# Minibinder design against a Clostridium MarR family regulator

The target was a MarR family winged helix-turn-helix transcriptional regulator from an unclassified Clostridium.

Target sequence: MDLSQESKATFGKFISAVYWQRNSFFLKRFNKFNIGCGQYRFLLNLYLQDGITQEELSSKLMVDKATTARAIKKLEEEGYVSRSVLEEDKRAYKIMITEKSLSIKKEFFEILDEWENEVMRNLSVEEKKSLLHLLEKIASSNIS

Starting minibinder: SEEEEEADRVDELLENEEVLKALPKEMISPEEAFALARRAYRQAGSGDEEERMKKGVEILKELIREAGAAQ

Predicted complex (target, then binder):
């Protein structure tokens, strides 16, 4: 008996496949903004909660500090974010979205919605409801 | 820094159109994909960066194929 075939972890493999499909989708659509696969999550989070520090972003996204710093540097170079001095501590900085970020915000979120529709386009209404319900149960579970 | 530049080149390899087609087909996890891309970049050697990245893409595609066959 071939144990490798019986022990194949198909859930994790499908999650991996969808992850890369999404990256490919977003790269094609975000390319015109010079926003890469490593940056869009940071910009998304700043649209949702502006004015947080790089450390707070690292913690929120569960991404190491060096990777976060690199992503913020690239977004700053493209003009999407800037640093603002904290009033309580003028040596500390928070990351702010810019007018350039605001100008593309509508299209940015439309691209996210396009992915949602595309990835589920072959699912029935019932399949979509069941999938989202099950994903919510999984995401809400305490894994110990 | 060298570490920062390597990370940028790894990101570029993983944004390559052919690599992005291979990764979902072979169901490669993000963690493994970054490790394979780092290996491919290092194996491509040094010298002209454009040629290094071309070699890196070809090496990475082969590493992805091998990893997919092994799982």
């Amino acid at each position: 008996m071939d144990l490798s075939q019986e022990s194949k972890a198909t859930f994790g493999k499908f999650i991996s496949a969808v992850y890369w499909q999404r990256n490919s989708f977003f790269l094609k659509r975000f390319n015109k903004f010079n926003i890469g696969c490593g940056q869009y999550r940071f910009l998304l989070n700043l649209y949702l909660q502006d004015g947080i520090t790089q450390e707070e972003l690292s913690s929120k996204l569960m991404v190491d500090k060096a990777t976060t710093a690199r992503a913020i540097k690239k977004l700053e170079e493209e003009g999407y974010v800037s640093r603002s001095v904290l009033e309580e501590d003028k040596r500390a900085y928070k990351i702010m979205i810019t007018e350039k970020s605001l100008s593309i915000k509508k299209e940015f979120f439309e691209i996210l919605d396009e992915w949602e529709n595309e990835v589920m386009r072959n699912l029935s209404v019932e399949e979509k409801k069941s999938l989202l319900h099950l994903l919510e149960k999984i995401a809400s579970s305490n894994i110990s | 820094s060298e570490e920062e530049e390597e990370a940028d080149r790894v990101d570029e390899l993983l944004e390559n159109e052919e690599v992005l087609k291979a990764l979902p087909k072979e169901m490669i996890s993000p963690e493994e994909a970054f490790a394979l891309a780092r290996r491919a970049y290092r194996q491509a050697g040094s010298g002209d960066e454009e040629e290094r990245m071309k070699k890196g893409v070809e090496i990475l595609k082969e590493l992805i194929r091998e990893a997919g066959a092994a799982q």

All structures and effects on binding described here were computed, not measured.

## 1. D8E

Predicted affinity fell with D8E, and the starting sequence remained the working design. In binder helix 1, D8 had formed salt bridges with target R70 and K74. Glutamate only rested against K74, and binder L14 lost contact with target W20. Since the charge was unchanged, the extra methylene probably put the carboxylate out of position.

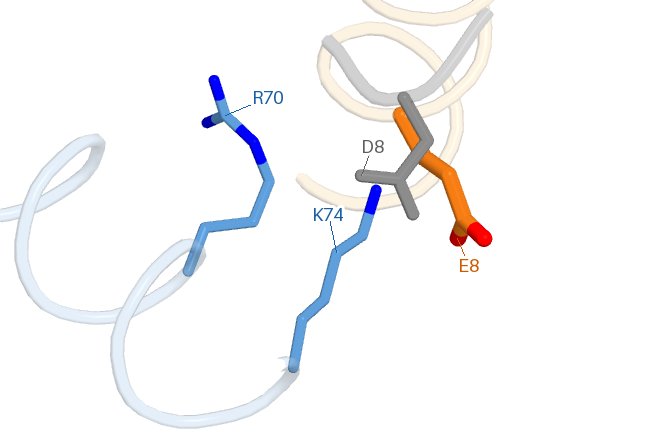
D8E beside target R70 and K74, with the old side chain in gray, the new one in orange and target residues in blue. Only one of the repeated predictions is pictured each time, with dashes for its possible hydrogen bonds; the text goes by what most predictions agree on, which may be fewer bonds.

## 2. A33R

A33R was predicted to diminish binding greatly and was dropped. The alanine, in binder helix 3, had sat against target W20, whereas the arginine candidate could not be placed reliably on the target. A space that suited a methyl group likely had no room for a long, charged side chain.

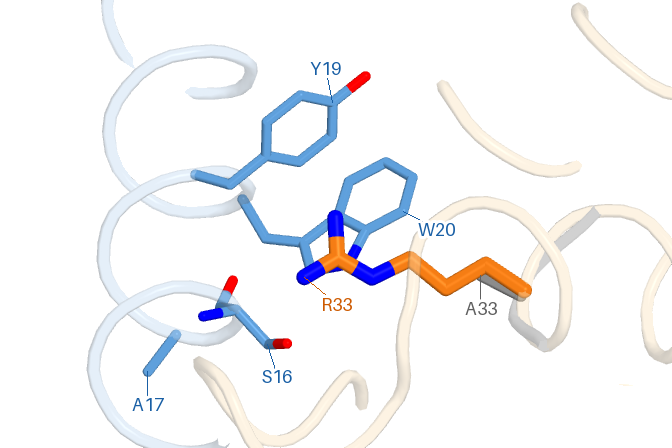
A33R overlaid on the working design's pose, near target S16, A17, Y19 and W20.

## 3. I28Q

With I28Q, predicted affinity fell sharply, so isoleucine stayed. This binder loop residue hydrogen-bonded to target W20 through its backbone, and glutamine did the same. The contacts therefore did not explain the loss, though the branched, nonpolar side chain may have helped shape the loop.

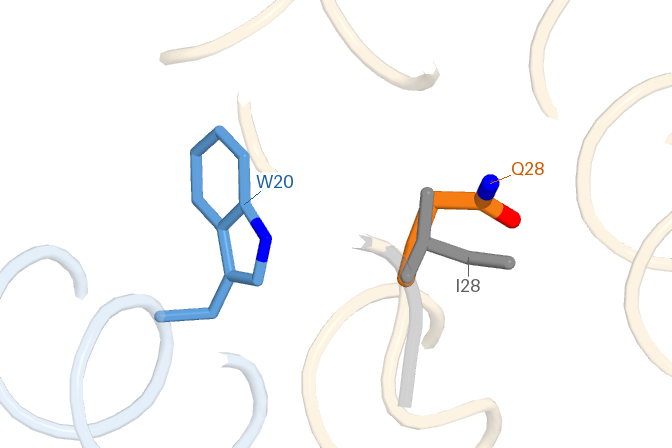
I28Q shown with target W20.

## 4. L20R

L20R brought a large fall in predicted affinity and was discarded. From binder helix 2, leucine had lain against target W20 and S24, while arginine met target L27 instead. The binder also lost the salt bridge from E4 to target K73, the contact of L14 with target W20, and the hydrogen bond from E15 to the target C37 backbone. Replacing a nonpolar neighbour of the tryptophan with a charged one appeared to unsettle the wider interface.

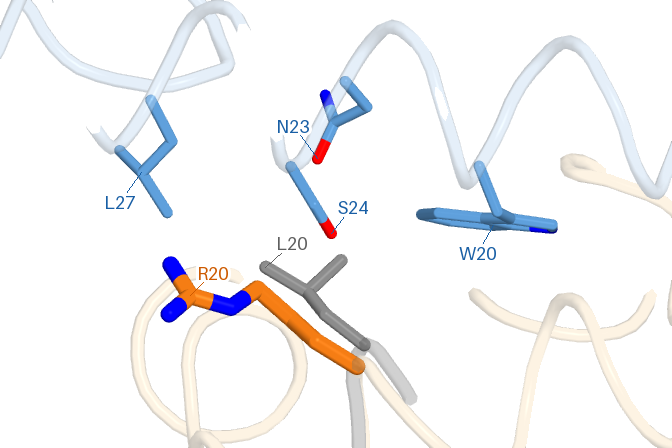
L20R among target W20, N23, S24 and L27.

## 5. I28F

The I28F candidate was predicted to bind far more weakly and was set aside. The loop's backbone hydrogen bond to target W20 survived, and binder D8 gained packing against target K74. However, binder E4 lost its salt bridge to target K73, and binder P24 and Q71 parted from target A17 and K13, respectively. Hydrophobicity alone seemed insufficient at position 28, where the shape of isoleucine may have mattered.

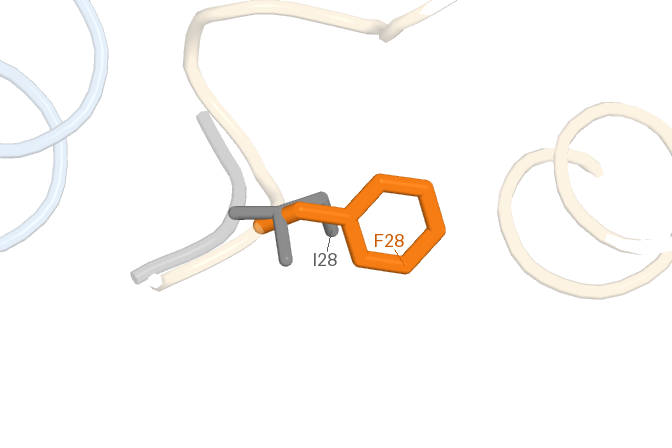
I28F, with no target residue near enough to be drawn.

## 6. D8Q

D8Q lowered predicted affinity, leaving the working design as it was. Where aspartate had paired with target R70 and K74, the neutral amide only grazed them, and the salt bridge between binder E4 and target K73 also disappeared. Together with D8E, this suggested that the site favored a side chain both short and negatively charged.

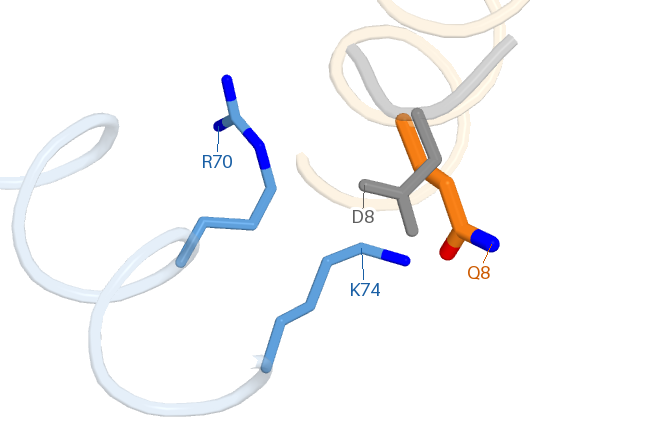
D8Q next to target R70 and K74.

## 7. E4V

Predicted affinity was essentially unchanged by E4V, which was not adopted. In binder helix 1, E4 had leaned on target R70 and formed a salt bridge with target K73. Valine kept the R70 contact without the charge pair, implying that this salt bridge contributed little overall.

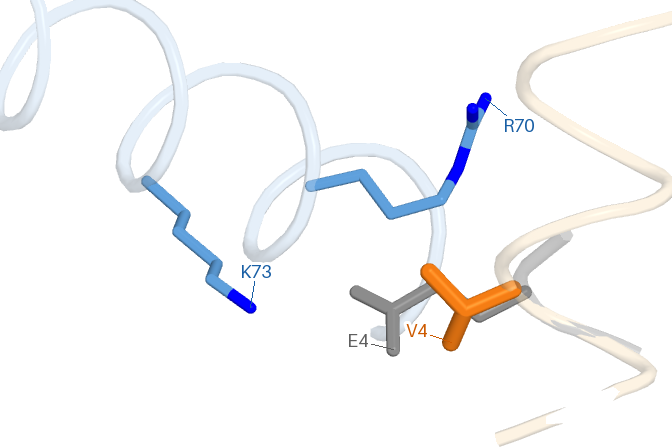
E4V with target R70 and K73.

## 8. D8A

D8A was predicted to diminish binding severely, and aspartate was retained. The salt bridges to target R70 and K74 gave way to a marginal contact with R70. The penalty exceeded those of glutamate and glutamine, plausibly because alanine offered these basic residues no polar group at all.

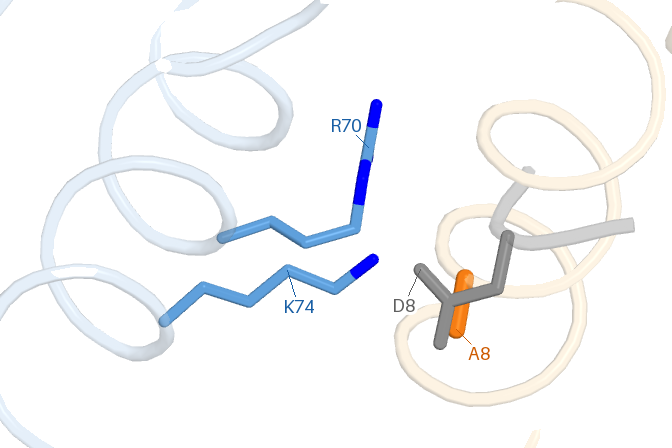
D8A alongside target R70 and K74.

## 9. D11E

Predicted affinity rose with D11E, and this candidate became the working design. In binder helix 1, D11 had formed a salt bridge with target R70 alone; glutamate kept it and also paired with target K74. The added length probably let the carboxylate reach across the basic patch. The same exchange had been unfavorable at binder position 8, so the preferred acid seemed to depend on where it sat relative to its partners.

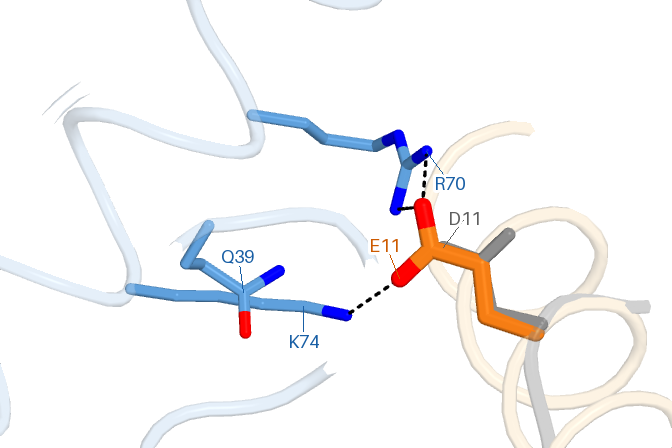
D11E near target Q39, R70 and K74.

## 10. L23R

Added to the working design that now carried D11E, L23R made predicted affinity fall steeply and was rejected. L23, in binder helix 2, had pressed against target W20, and with arginine there the model found no dependable binding arrangement. As at binder position 20, a charged group was probably a poor substitute for leucine against the indole ring.

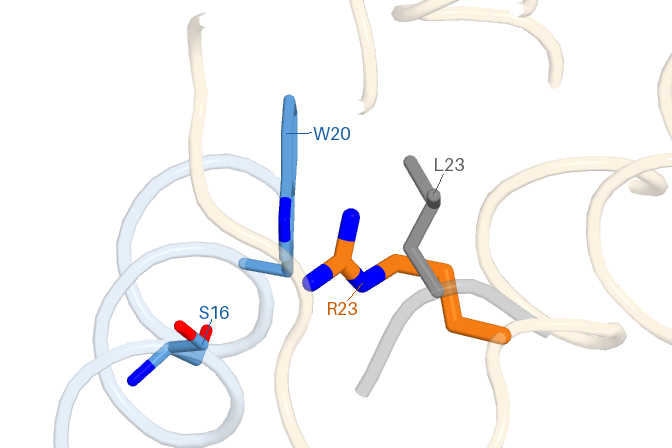
L23R superimposed on the working design's pose, beside target S16 and W20.

## 11. L23F

L23F was predicted to diminish binding substantially, so leucine stayed. Phenylalanine still contacted target W20, and binder M27 gained a contact with target A17. Meanwhile, binder L14, E15 and P24 lost their packing against target W20, L27 and A17, respectively. The bulkier ring may have displaced its neighbours, which would mean that size mattered here as well as nonpolar character.

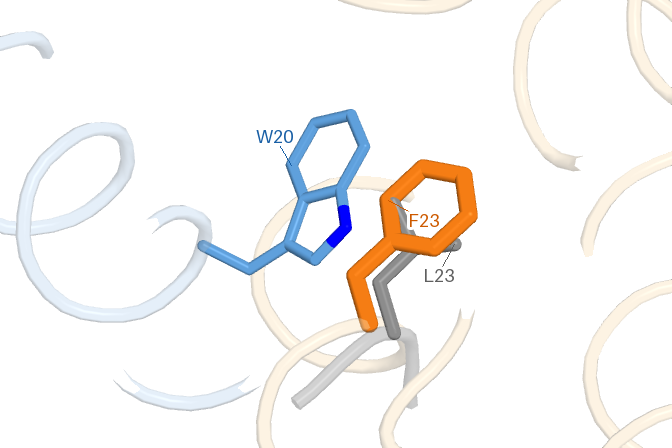
L23F shown with target W20.

## 12. L14Q

A large fall in predicted affinity followed L14Q, which was not kept. L14 had reached from binder helix 1 to target W20, while the placement of the glutamine candidate was uncertain. A polar amide may have disturbed the nonpolar cluster around the tryptophan, or the binder's own packing beneath it.

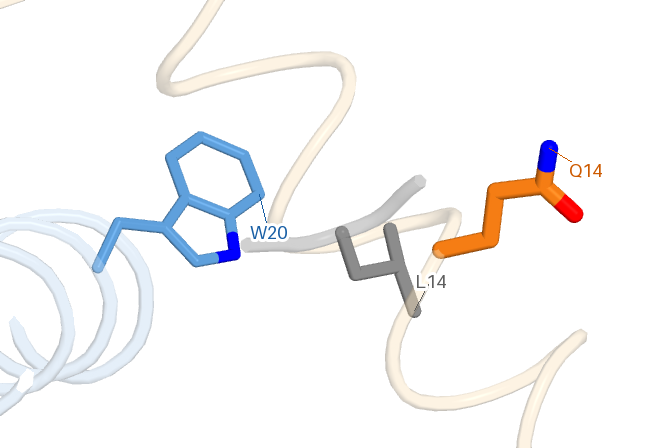
L14Q next to target W20.

## 13. E15S

E15S diminished predicted binding, and glutamate was retained. In binder helix 1, E15 had lain along target L27 and C37 and hydrogen-bonded to the backbone of C37, a loop residue. Serine merely brushed L27. Although its hydroxyl could form hydrogen bonds, it was apparently too short to reach that loop.

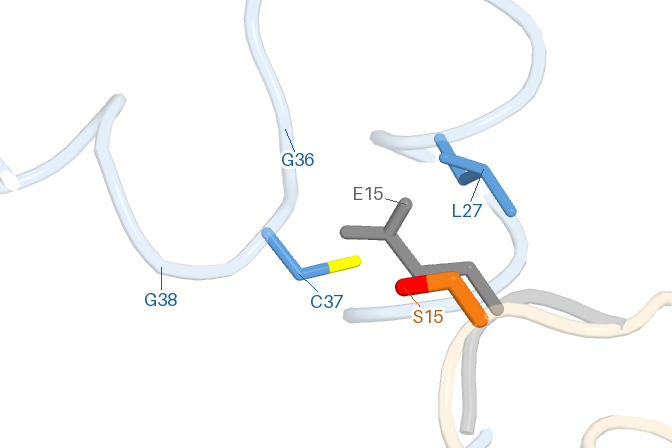
E15S with target L27, G36, C37 and G38.

## 14. S29V

Predicted affinity fell a long way with S29V, and the mutation was dropped. This binder loop serine had made only faint contact with target S16 and W20, and valine just skimmed S16. Binder P30 gained contact with target W20 as binder L14 lost it. These modest shifts did not account for so large a penalty; a branched side chain may have strained the loop.

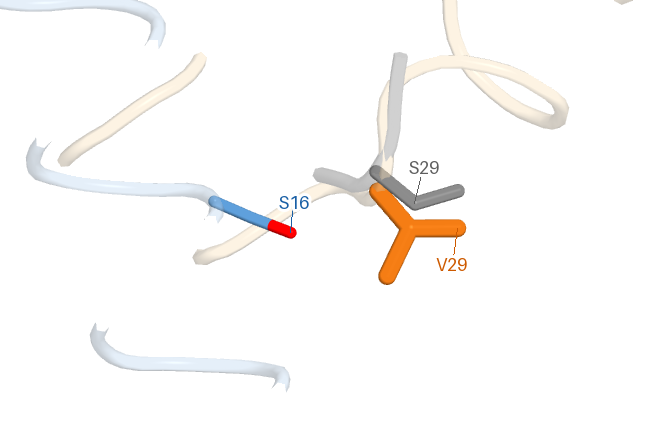
S29V beside target S16.

## 15. A7E

A7E left predicted affinity about level, so the working design kept alanine. Either residue rested against target R70 from binder helix 1. Glutamate formed no salt bridge there, suggesting that an extra acid near the basic patch offered little unless it was positioned to pair.

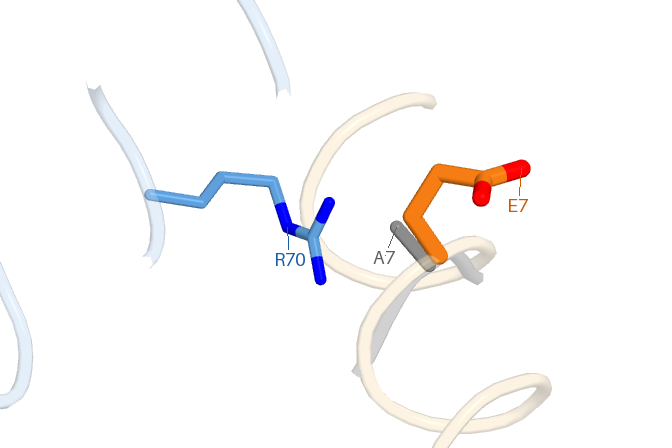
A7E shown with target R70.

## 16. A7W

The A7W mutation was predicted to diminish binding drastically and was discarded. Alanine had fitted against target R70, but the tryptophan candidate yielded no trustworthy model of the complex. Because glutamate had been tolerated, the likely problem was the broad, rigid ring rather than any increase in size.

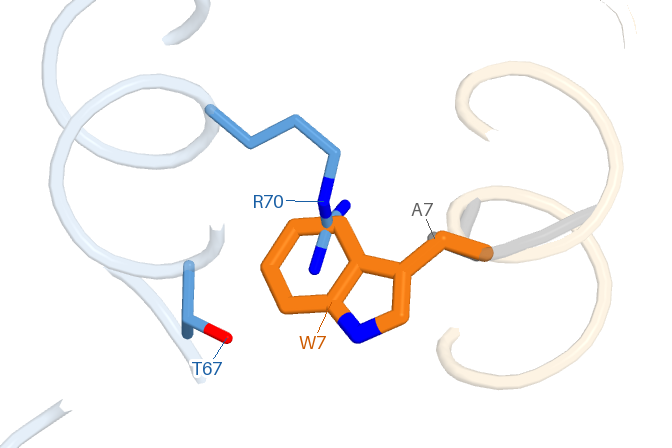
A7W laid onto the working design's pose, near target T67 and R70.

## 17. I28K

I28K sent predicted affinity far lower, and isoleucine again stayed. The working design had a backbone hydrogen bond from this position to target W20, whereas the lysine candidate had no well-defined position on the target. Repulsion from nearby target K13 was conceivable, but the losses with glutamine and phenylalanine pointed more broadly to a structural role for isoleucine.

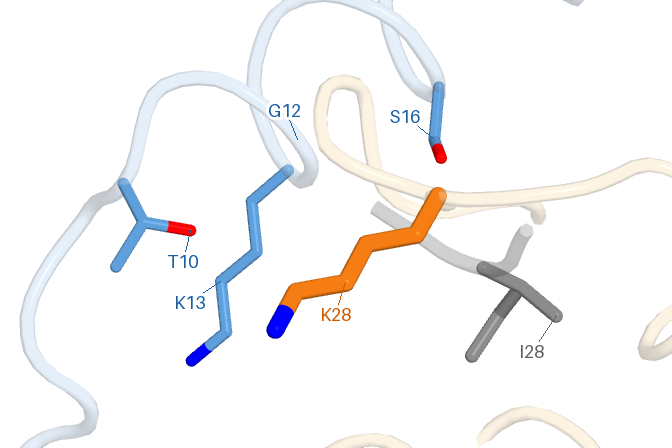
I28K overlaid on the working design's pose, with target T10, G12, K13 and S16.

## 18. P24A

P24A was predicted to boost binding and joined D11E in the working design. Proline, in binder helix 2, had nestled against target A17, W20 and Q21, which alanine touched only lightly. New contacts appeared elsewhere, as binder L20 met target N23, binder M27 met target A17 and binder P30 met target W20, although binder L14 lost its W20 contact. Removing proline's backbone constraint may have let the surrounding segment settle more closely onto the target helix.

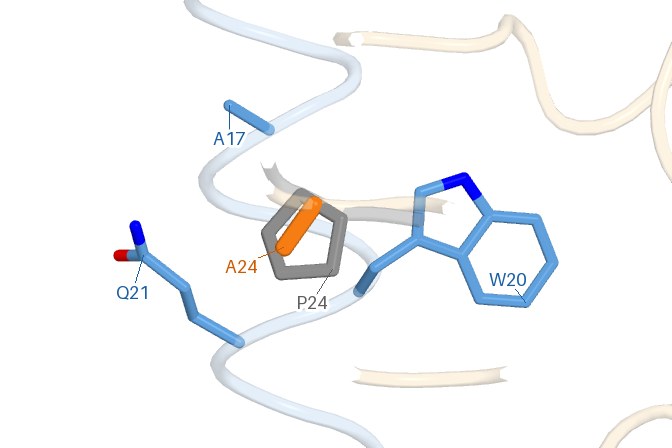
P24A among target A17, W20 and Q21.

## 19. A24Q

Predicted affinity held roughly steady with A24Q, and alanine was kept. Glutamine made fuller contact with target A17 and Q21 than alanine had, while binder L20 lost contact with target N23. That such different side chains fared alike suggested that the earlier gain came from removing proline rather than from alanine's small size.

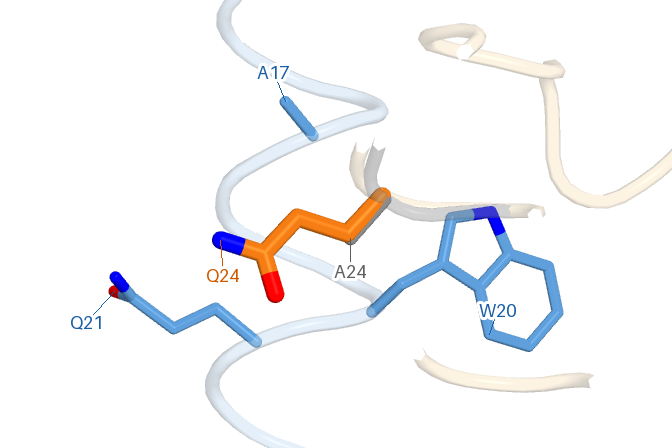
A24Q with target A17, W20 and Q21.

## The final design

The best design carried D11E and P24A. It was predicted to bind far better than the starting minibinder, and its interface was modelled with confidence.

Final sequence: SEEEEEADRVEELLENEEVLKALAKEMISPEEAFALARRAYRQAGSGDEEERMKKGVEILKELIREAGAAQ

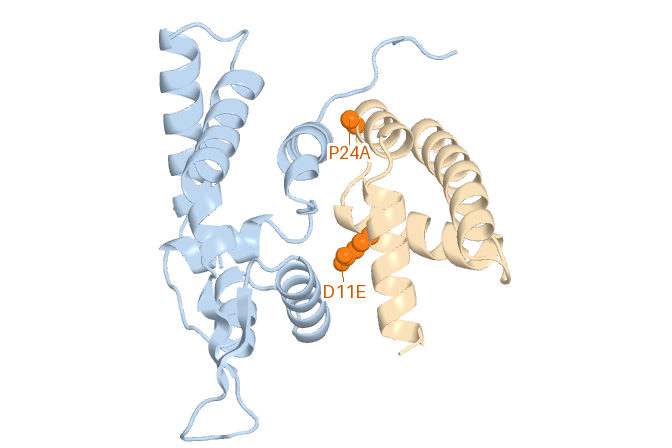
The whole final complex, with the target in pale blue, the binder in pale orange and the side chains changed by D11E and P24A as orange spheres.

## What the target wanted from a binder

The predictions favored a closely fitted nonpolar surround for target W20, built from binder L20, L23, P30 and A33, with a backbone hydrogen bond from binder I28. Leucine was preferred at positions 20 and 23 and alanine at 33. Alongside them, binder M27 covered target K13, F14 and A17, though neither it nor binder P30 was varied.

At the basic patch formed by target R70 and K74, the predictions favored acids of matched length: aspartate at binder position 8 and glutamate at 11. Glutamate was also preferred over serine at binder position 15, where it reached the target C37 backbone. Other binder sites were more permissive, with position 4 accepting valine, 7 accepting glutamate, and 24 doing about equally well with alanine or glutamine.

The binder features to avoid, by these predictions, were arginine at 20, 23 or 33, phenylalanine at 23, tryptophan at 7, a neutral residue at 8, and proline at 24. The predictions also favored leaving binder L14, I28 and S29 alone. Their side chains made little contact with the target in the final complex, yet every replacement tried was costly, possibly because they held the binding surface in shape.